Client: The target is an AlpA family phage regulatory protein from Acidobacteriota: MDMDEITGKTSIKSVQQTADVKVRAKLRLGEVERLIKKYRIIVPCLSRQTLQSMCEDGTFETAGSRPTRLGWLVYEDSFWKWARGMEINL

The starting binder is a nanobody: ELQLVESGGGLVQAGGSLTVSCAASGDISDAFFMGWSRQAPGKERELVAEIFLLGTISYADTVKGRFTISRDNAKNTLYLQMNSLKPEDTAMYYCAADFARGNSRVTTHWGQGTQVTVSG

Predicted complex (target, then binder):
């Protein structure tokens, strides 16, 4: 995952990446758009403005309660939970 | 159509290690979720470890620090490395994969399971 937790004698590919390390991938809204389009989760893809409001109202769980300098960062698992739920709304 | 086949189960002593594998008959690169669940006799099936499309991983509290999930999309295989095994880890271990297809349809595929038995 991240390469900088273990320095010096051990390579980044050894047992340094233990089972107790959790990583939640974060998506910028551009990547959210790409995934919606690639998997045809909803067609046409939601507007950037709509995606931003979904971050603001908590539909997506995000890193922090406000956008970062990279914009909103949506947790991957929250995105997929939402994508699963779209079946119901159709 | 997609078939998931678990293997690598067996009998192991407490404190030992074991790797179980889940071979898919087709392409898993678009599975947005893959995971391992286990079911001990008389108990409900419980999620043990999960990995999402972009690398999000989480573990049940009961296995944190001992189990490692990974996937190899080129080999269409999901792995669970189990270390520091305890008798309470004894269970049938099942692999699952979820796909999202147009209009958010989700199709879940399950394997038949592989038995892990921890003695001592």
């Amino acid at each position: 995952m991240d390469m900088d937790e273990i320095t010096g004698k051990t390579s980044i590919k050894s047992v340094q990446q233990t089972a107790d390390v959790k990583v939640r991938a974060k998506l910028r809204l551009g990547e959210v758009e790409r995934l919606i389009k690639k998997y045809r989760i909803i067609v046409p893809c939601l507007s950037r403005q709509t995606l931003q409001s979904m971050c603001e109202d908590g539909t997506f769980e995000t890193a922090g309660s406000r956008p970062t300098r990279l914009g909103w960062l949506v947790y991957e698992d929250s995105f997929w939970k939402w994508a699963r739920g779209m079946e119901i709304n159709l | 159509e997609l078939q998931l086949v678990e293997s690598g189960g067996g009998l192991v002593q407490a404190g030992g290690s074991l790797t179980v594998s889940c071979a898919a008959s087709g392409d898993i690169s678009d599975a947005f979720f893959m995971g391992w669940s286990r079911q001990a006799p008389g108990k409900e099936r419980e999620l043990v470890a999960e990995i999402f499309l972009l690398g999000t991983i989480s573990y049940a509290d009961t296995v944190k620090g001992r189990f490692t999930i990974s996937r190899d999309n080129a080999k269409n295989t999901l792995y669970l490395q189990m270390n520091s095994l305890k008798p309470e880890d004894t269970a049938m271990y099942y692999c699952a994969a979820d796909f999202a297809r147009g209009n958010s349809r989700v199709t879940t595929h399950w394997g038949q399971g592989t038995q892990v038995t921890v003695s001592g």

What does the site look like?

Consultant: Every structure and outcome here is a computed prediction, with no assay behind it. Numbering runs sequentially along each chain, without an antibody scheme. The target's helices present aromatic Tyr39 and Trp80 among charged Lys38, Glu76, Asp77, Arg84 and Glu87, with loops around Val23 and Ile41. The binder's CDR1 lies by Lys38 and Trp80, CDR2 by Glu76, and CDR3 by Ile41 and Glu87.

Client: Take G55Y with S104F. Binder Gly55 grazes target Val23 and Glu76, and Ser104 hydrogen-bonds to the target's Ile41 backbone. How do these swaps alter the interaction?

Consultant: The predicted interaction is diminished, so the starting binder remains the parent sequence. No reliable pose emerges. Either new ring might crowd a spot that held a small residue.

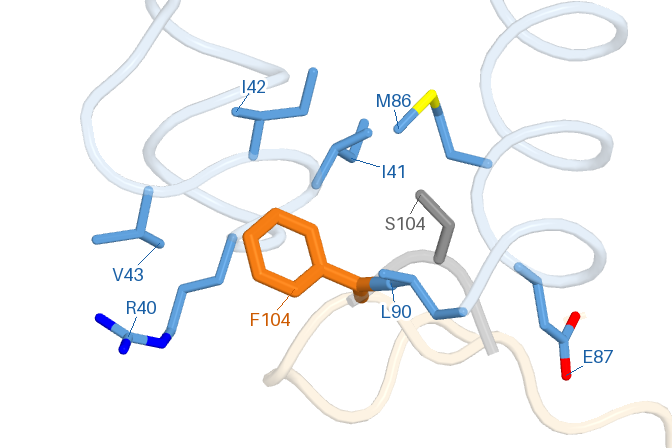
S104F near target Arg40, Ile41 and Glu87, with the old side chain gray, the new one orange and target residues blue. Each close-up shows one of several predicted models, with close polar atoms joined by dashes; the description keeps to bonds found in a majority of the models.

Client: Is binding impaired by T56L with I57Y? Binder Thr56 rests against target Arg24 and Asp77 and hydrogen-bonds to Glu76 and the Ala25 backbone. Ile57 pairs backbones with target Val23.

Consultant: Yes, it is predicted to be impaired, and the binder's placement is uncertain. Leucine lacks threonine's hydrogen-bonding hydroxyl, a plausible cost, though Tyr57 may contribute.

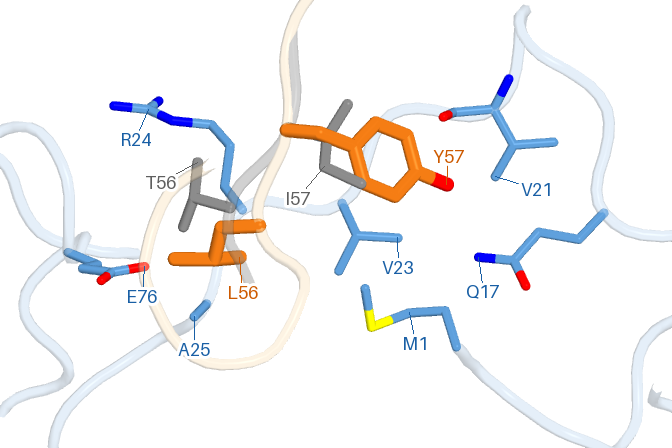
T56L and I57Y laid onto the parent's pose, near target Val23, Arg24, Ala25 and Glu76.

Client: Binder Leu53 lies against target Tyr39 and Trp80, its backbone bonded to Glu76, while Ser58 touches target Lys22. Would L53K with S58Q gain or lose affinity?

Consultant: It is expected to lose affinity. There is no dependable pose to inspect, but lysine would bring a charge against two aromatic rings where a nonpolar side chain probably fits better.

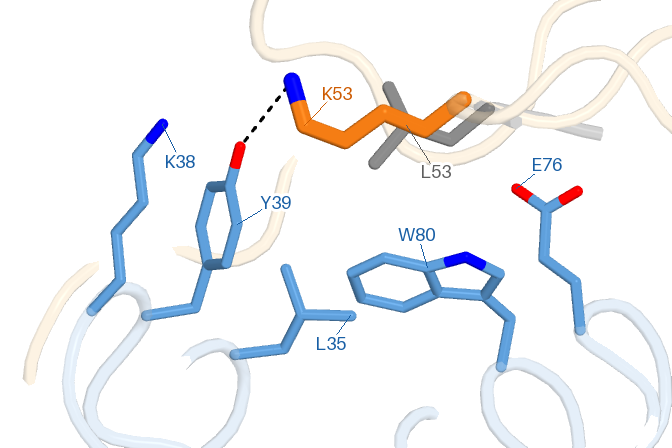
L53K beside target Lys38, Tyr39, Glu76 and Trp80.

Client: Does D30V with S104R hurt binding? Binder Asp30 forms a salt bridge with target Lys38, and Ser104 has its bond to target Ile41.

Consultant: No, predicted binding is essentially unchanged, and the parent sequence stays. In a shifted pose, Val30 only brushes target Tyr39, while Arg104 leans on target Arg40. Either the old polar contacts are dispensable or the new arrangement compensates.

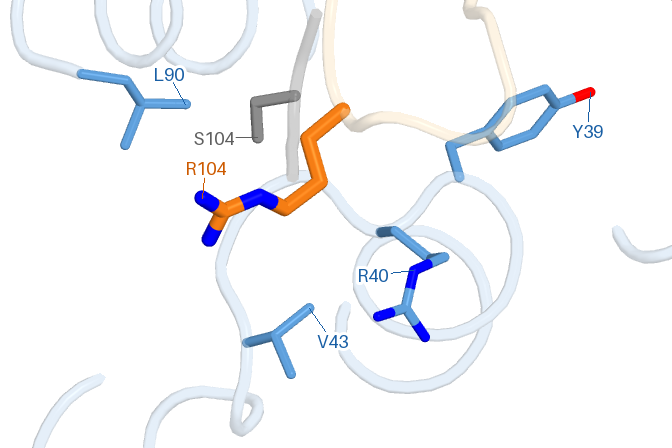
S104R near target Tyr39, Arg40 and Val43, with the parent laid onto the new pose.

Client: Binder Ser29 just reaches target Tyr39. What happens with S29P plus S104G, which removes the serine bonded to target Ile41?

Consultant: The modelled interaction is about as strong, so neither swap is kept. The binder shifts: Pro29 has no lasting contact, Gly104 pairs backbones with target Arg40, and Phe32 picks up target Tyr39. These contacts may offset the lost bond.

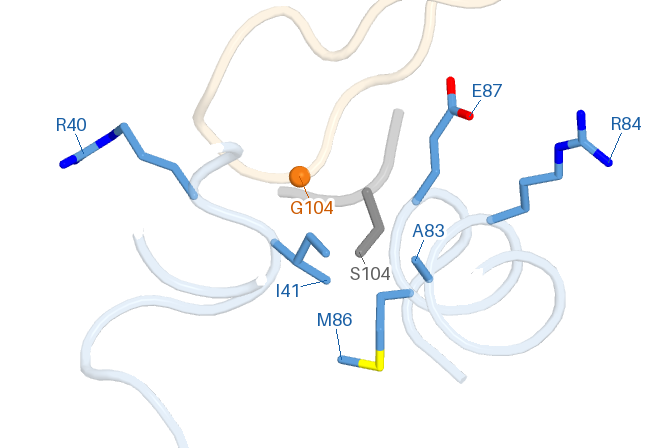
S104G near target Arg40, Ile41 and Glu87.

Client: Is binding impaired by F52W with T56Y? Binder Phe52 sits against target Glu76, Asp77 and Trp80, and Thr56 bonds to target Ala25 and Glu76.

Consultant: Yes, the prediction is weaker binding, with no settled pose. Both swaps add bulk at close contacts, and tyrosine is unlikely to put its hydroxyl where threonine does.

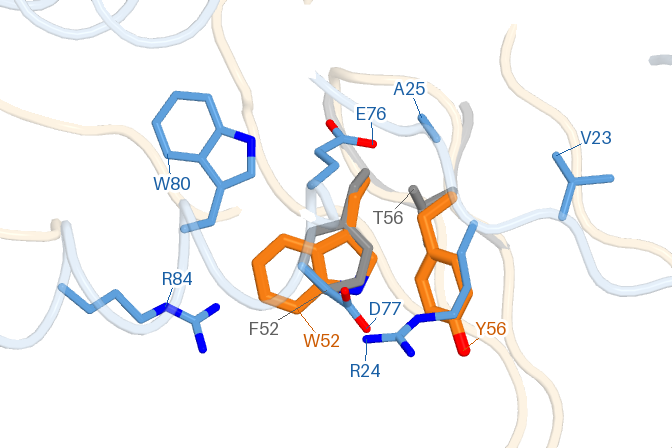
F52W and T56Y laid onto the parent's pose, near target Ala25, Glu76, Asp77 and Trp80.

Client: Binder Ala100 makes only glancing contact with target Tyr39, and Ser104 bonds to target Ile41. Is A100L with S104D likely to gain or lose affinity?

Consultant: A large gain is predicted, and this candidate becomes the parent sequence. The pose shifts, and Leu100 nestles against target Tyr39, Ile41 and Trp80. Asp104 touches Ile41 without the hydrogen bond, and binder Leu54 leaves target Leu27. Leucine probably fills a hydrophobic patch that alanine is too short to cover, although the paired swaps prevent assigning credit firmly.

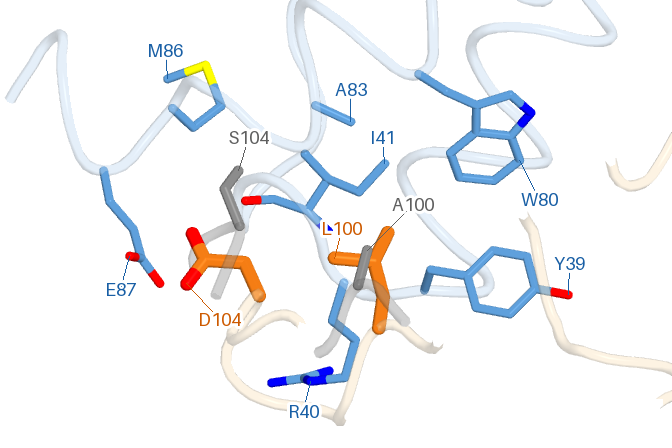
A100L and S104D among target Tyr39, Ile41, Trp80 and Glu87.

Client: Does F32L with S58E hurt binding? Binder Phe32 now contacts target Trp80 and Arg84, and Ser58 touches target Lys22.

Consultant: Yes, it hurts predicted binding badly. In a different pose, Leu32 meets target Tyr39 and Trp80, while Glu58 forms a salt bridge with Lys22 but approaches target Asp77. Repulsion between those acids, loss of the aromatic ring, or both may outweigh the bridge.

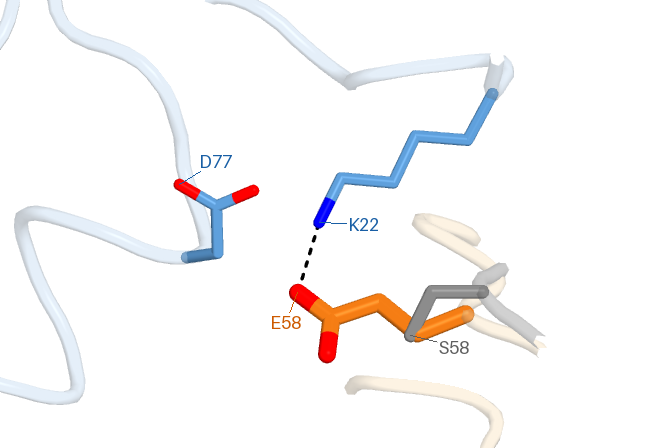
S58E near target Lys22 and Asp77, with the parent laid onto the new pose.

Client: Binder Gly55 skims target Val23 and Glu76, and Arg101 has no consistent partner. How does G55T with R101M change things?

Consultant: The computed interaction is greatly diminished, with no trustworthy pose. Both candidates replacing Gly55 fare poorly, so CDR2 may need glycine's small size or backbone freedom, though neither changes it alone.

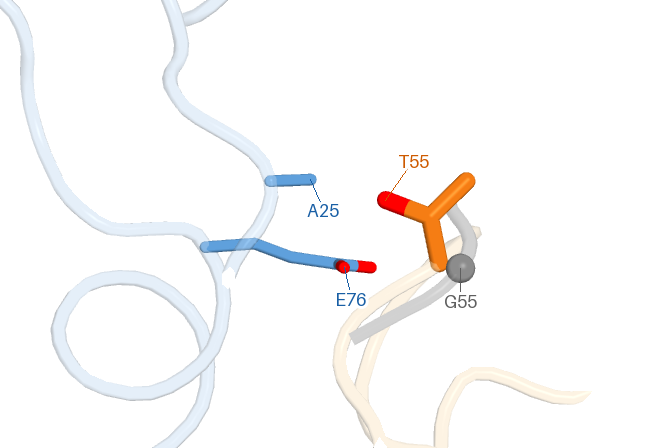
G55T laid onto the parent's pose, beside target Ala25 and Glu76.

Client: Is binding impaired by L54G with D104N? Binder Leu54 touches target Glu76 and bonds to it through the backbone, while Asp104 rests on target Ile41.

Consultant: Yes, severely in the prediction, and no clear pose remains. Asparagine is close to aspartate in shape, so I suspect Gly54, which removes a side chain and may loosen CDR2.

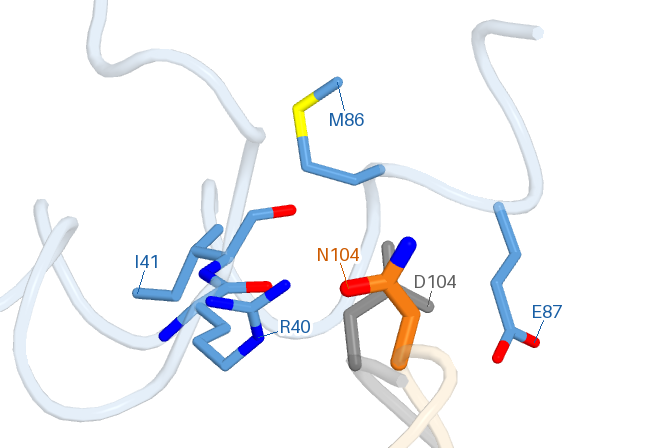
D104N laid onto the parent's pose, near target Arg40, Ile41 and Glu87.

Client: Would L54F with R101Y gain or lose affinity? It replaces the same leucine by target Glu76, and the binder's unengaged Arg101.

Consultant: Likely neither; predicted affinity holds, and the parent sequence stays. Phe54 keeps the Glu76 contacts and reaches target Leu27 and Leu35, while Tyr101 remains unengaged. The pose shifts and binder Leu53 loses target Tyr39, perhaps cancelling any gain.

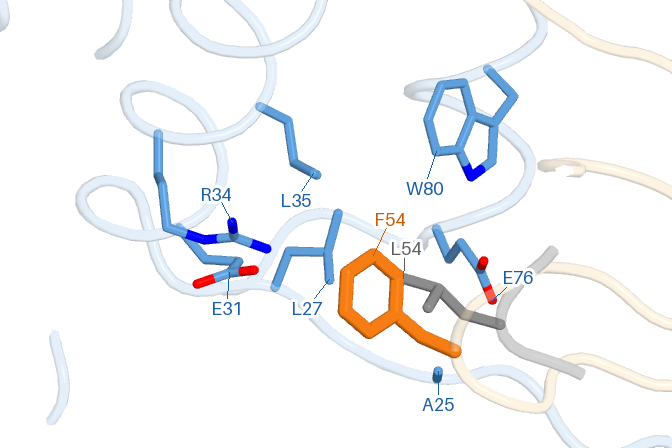
L54F near target Leu27, Leu35 and Glu76.

Client: Binder Asp104 and Val106 lie against target Ile41 and Arg84, respectively. Does D104L with V106N hurt binding?

Consultant: No, modelled binding is essentially unchanged, and neither swap carries forward. As the pose shifts, Leu104 grazes target Glu87, Asn106 has no stable contact, and Asp30 loses its bridge to target Lys38. In possible compensation, binder Leu54 regains target Leu27, and Leu100 adds target Ala83 and Arg84.

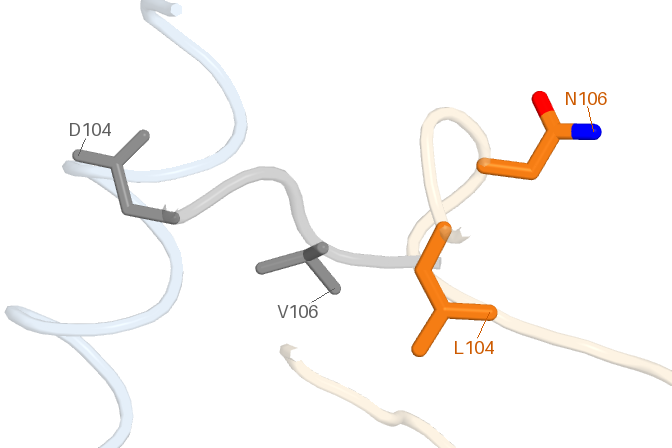
D104L and V106N with the parent laid onto the new pose and no target residue close enough to draw.

Client: How does F32M with R105Y alter the interaction? Binder Phe32 rests on target Trp80 and Arg84, and Arg105 brushes target Glu87.

Consultant: The predicted interaction is much diminished. Met32 contacts target Tyr39 and Trp80, and Tyr105 finds no steady partner. The shifted binder brings Phe33 onto target Trp80 and Arg84, and its Glu50 replaces Asp98 in bridging to Arg84, while Asp30 loses target Tyr39. Phe32's flat ring may support the parent's arrangement better than a flexible chain does.

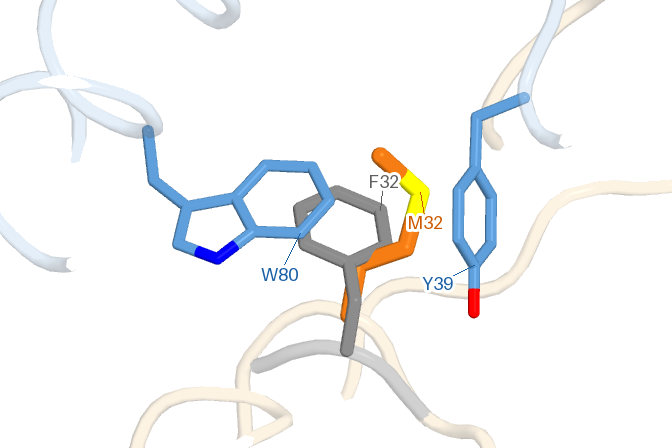
F32M near target Tyr39 and Trp80, with the parent laid onto the new pose.

Client: Is binding impaired by F52Y with D104S? Binder Phe52 contacts target Glu76, Asp77 and Trp80, and Asp104 touches target Ile41.

Consultant: Not at all; predicted binding is enhanced, and this becomes the parent sequence. Tyr52 keeps the same partners, while Ser104 touches Ile41 and restores the hydrogen bond to its backbone. That bond, or removing an acid near target Glu87, could explain the gain. The contacts show no distinct role for tyrosine's hydroxyl.

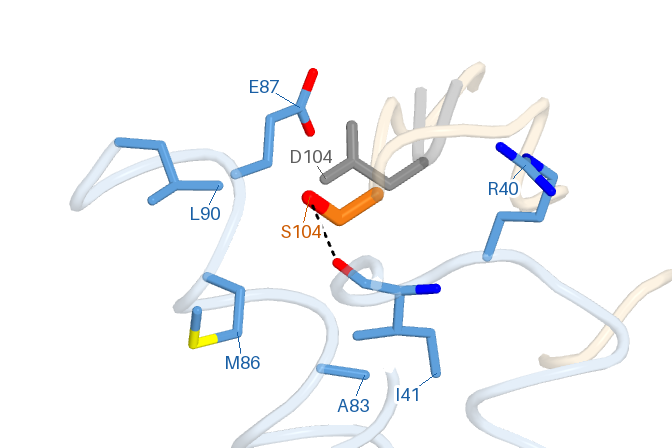
D104S near target Arg40, Ile41 and Glu87.

Client: Binder Leu54 now lies against target Leu27 and Glu76, and Val106 against target Arg84 and Glu87, each with a backbone bond to its glutamate. Would L54N with V106R gain or lose affinity?

Consultant: A large loss is expected, and the binder cannot be placed reliably. Phenylalanine is tolerated at 54 while the glycine and asparagine candidates suffer, suggesting a need for hydrophobic bulk. Arg106 might also repel Arg84.

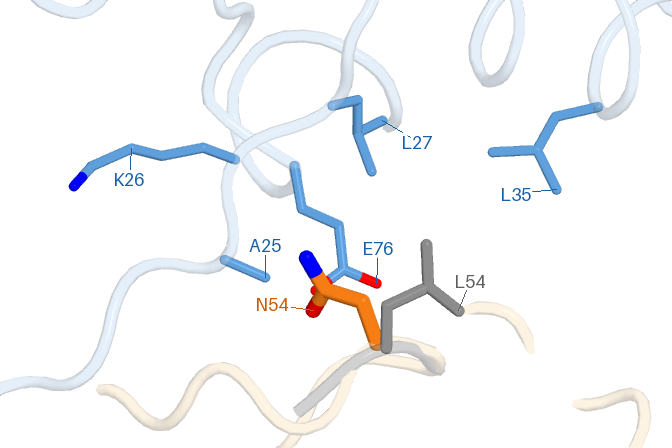
L54N laid onto the parent's pose, near target Leu27, Leu35 and Glu76.

Client: Does F32L with L53Y hurt binding? Both old residues touch target Trp80, with Phe32 also meeting target Arg84, and Leu53 target Tyr39 and Glu76.

Consultant: Yes, predicted binding falls sharply, without a convincing pose. The ring at 32 is lost again, and tyrosine may be too large for Leu53's place.

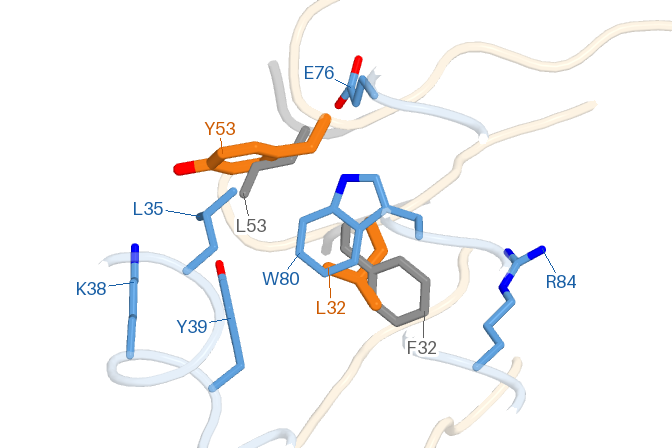
F32L and L53Y near target Tyr39, Glu76, Trp80 and Arg84.

Client: What does F32I with Y52G do? Binder Phe32 covers target Trp80 and Arg84, and Tyr52 covers target Glu76, Asp77 and Trp80.

Consultant: The computed interaction is far weaker, and the pose is unresolved. Removing both rings probably leaves Trp80 poorly covered.

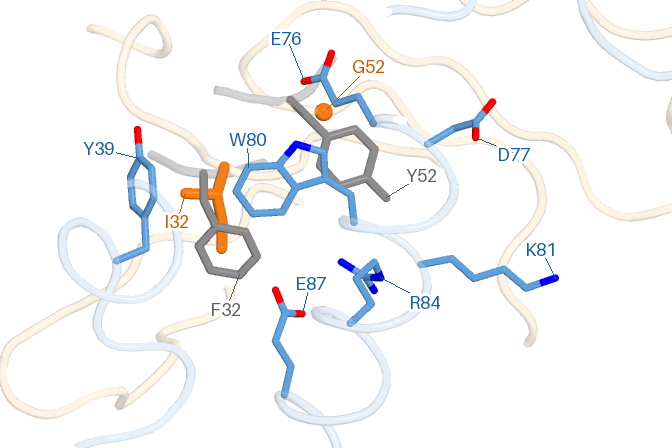
F32I and Y52G near target Glu76, Asp77, Trp80 and Arg84.

Client: Binder Tyr52 has those same partners, and Ser58 touches target Lys22. Is Y52F with S58D likely to gain or lose affinity?

Consultant: Predicted affinity holds about level, so the parent sequence stays. Despite a shift, Phe52 keeps the ring's contacts, suggesting the hydroxyl matters little. Asp58 touches Lys22 and adds a salt bridge to it, with no evident net benefit.

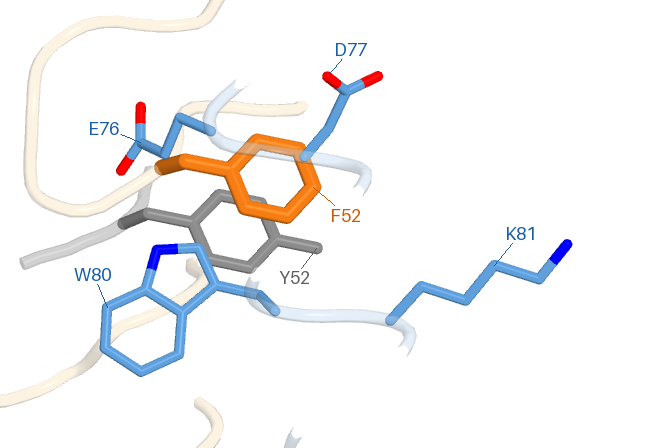
Y52F beside target Glu76, Asp77 and Trp80.

Client: Does T56V with S104G hurt binding? Binder Thr56 hydrogen-bonds to target Ala25 and Glu76, and Ser104 to target Ile41.

Consultant: Yes, it greatly hurts predicted binding, leaving no credible pose. Valine has nearly threonine's shape but no hydroxyl. Since Gly104 is tolerated in an earlier candidate, losing Thr56's side-chain hydrogen bonds is the likelier cause.

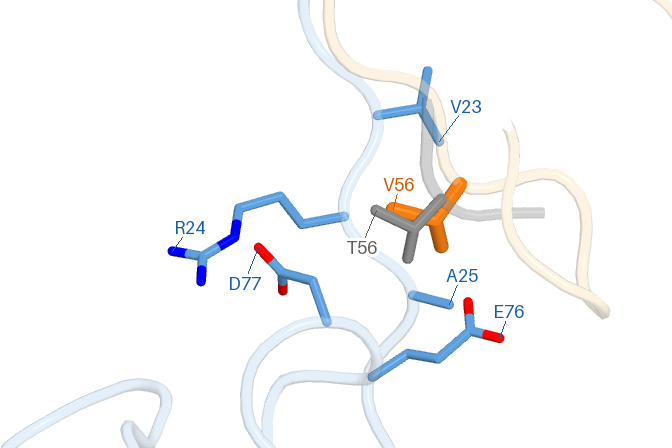
T56V laid onto the parent's pose, near target Arg24, Ala25, Glu76 and Asp77.

Client: Which candidate is best overall?

Consultant: The one carrying F52Y and A100L, with serine back at 104. It is predicted to bind far better than the start, with moderate confidence in its modelled interface: ELQLVESGGGLVQAGGSLTVSCAASGDISDAFFMGWSRQAPGKERELVAEIYLLGTISYADTVKGRFTISRDNAKNTLYLQMNSLKPEDTAMYYCAADFLRGNSRVTTHWGQGTQVTVSG

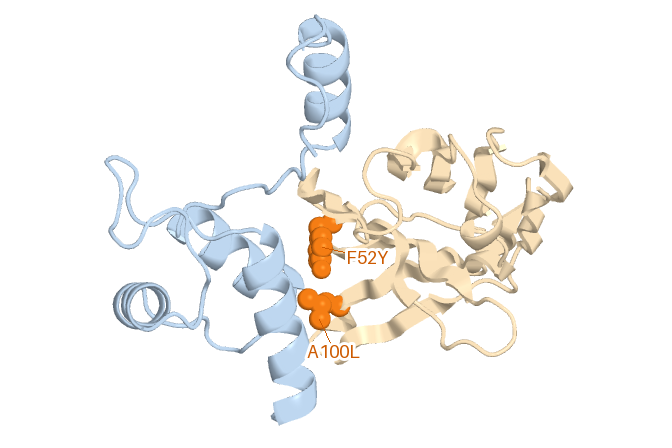
The whole final complex, with the target pale blue, the binder pale orange and the F52Y and A100L side chains as orange spheres.

Client: What does this target want from a binder?

Consultant: The predictions favor hydrophobic cover over target Tyr39, Ile41 and Trp80, supplied by binder Leu100, Leu53, Phe32 and either tyrosine or phenylalanine at 52. Around target Glu76, they favor leucine or phenylalanine at binder position 54, glycine at 55 and threonine's hydroxyl at 56. The best candidate also links binder Asp98 to target Arg84 and Ser104 to the target's Ile41 backbone, though 104 tolerates several residues.

They disfavor candidates that remove the ring at 32 or 52, put charge or extra bulk at 53, make 54 small or polar, or replace Gly55 or Thr56. An added salt bridge to target Lys22 shows no predicted benefit. Because the swaps come in pairs, each single-position preference remains an inference.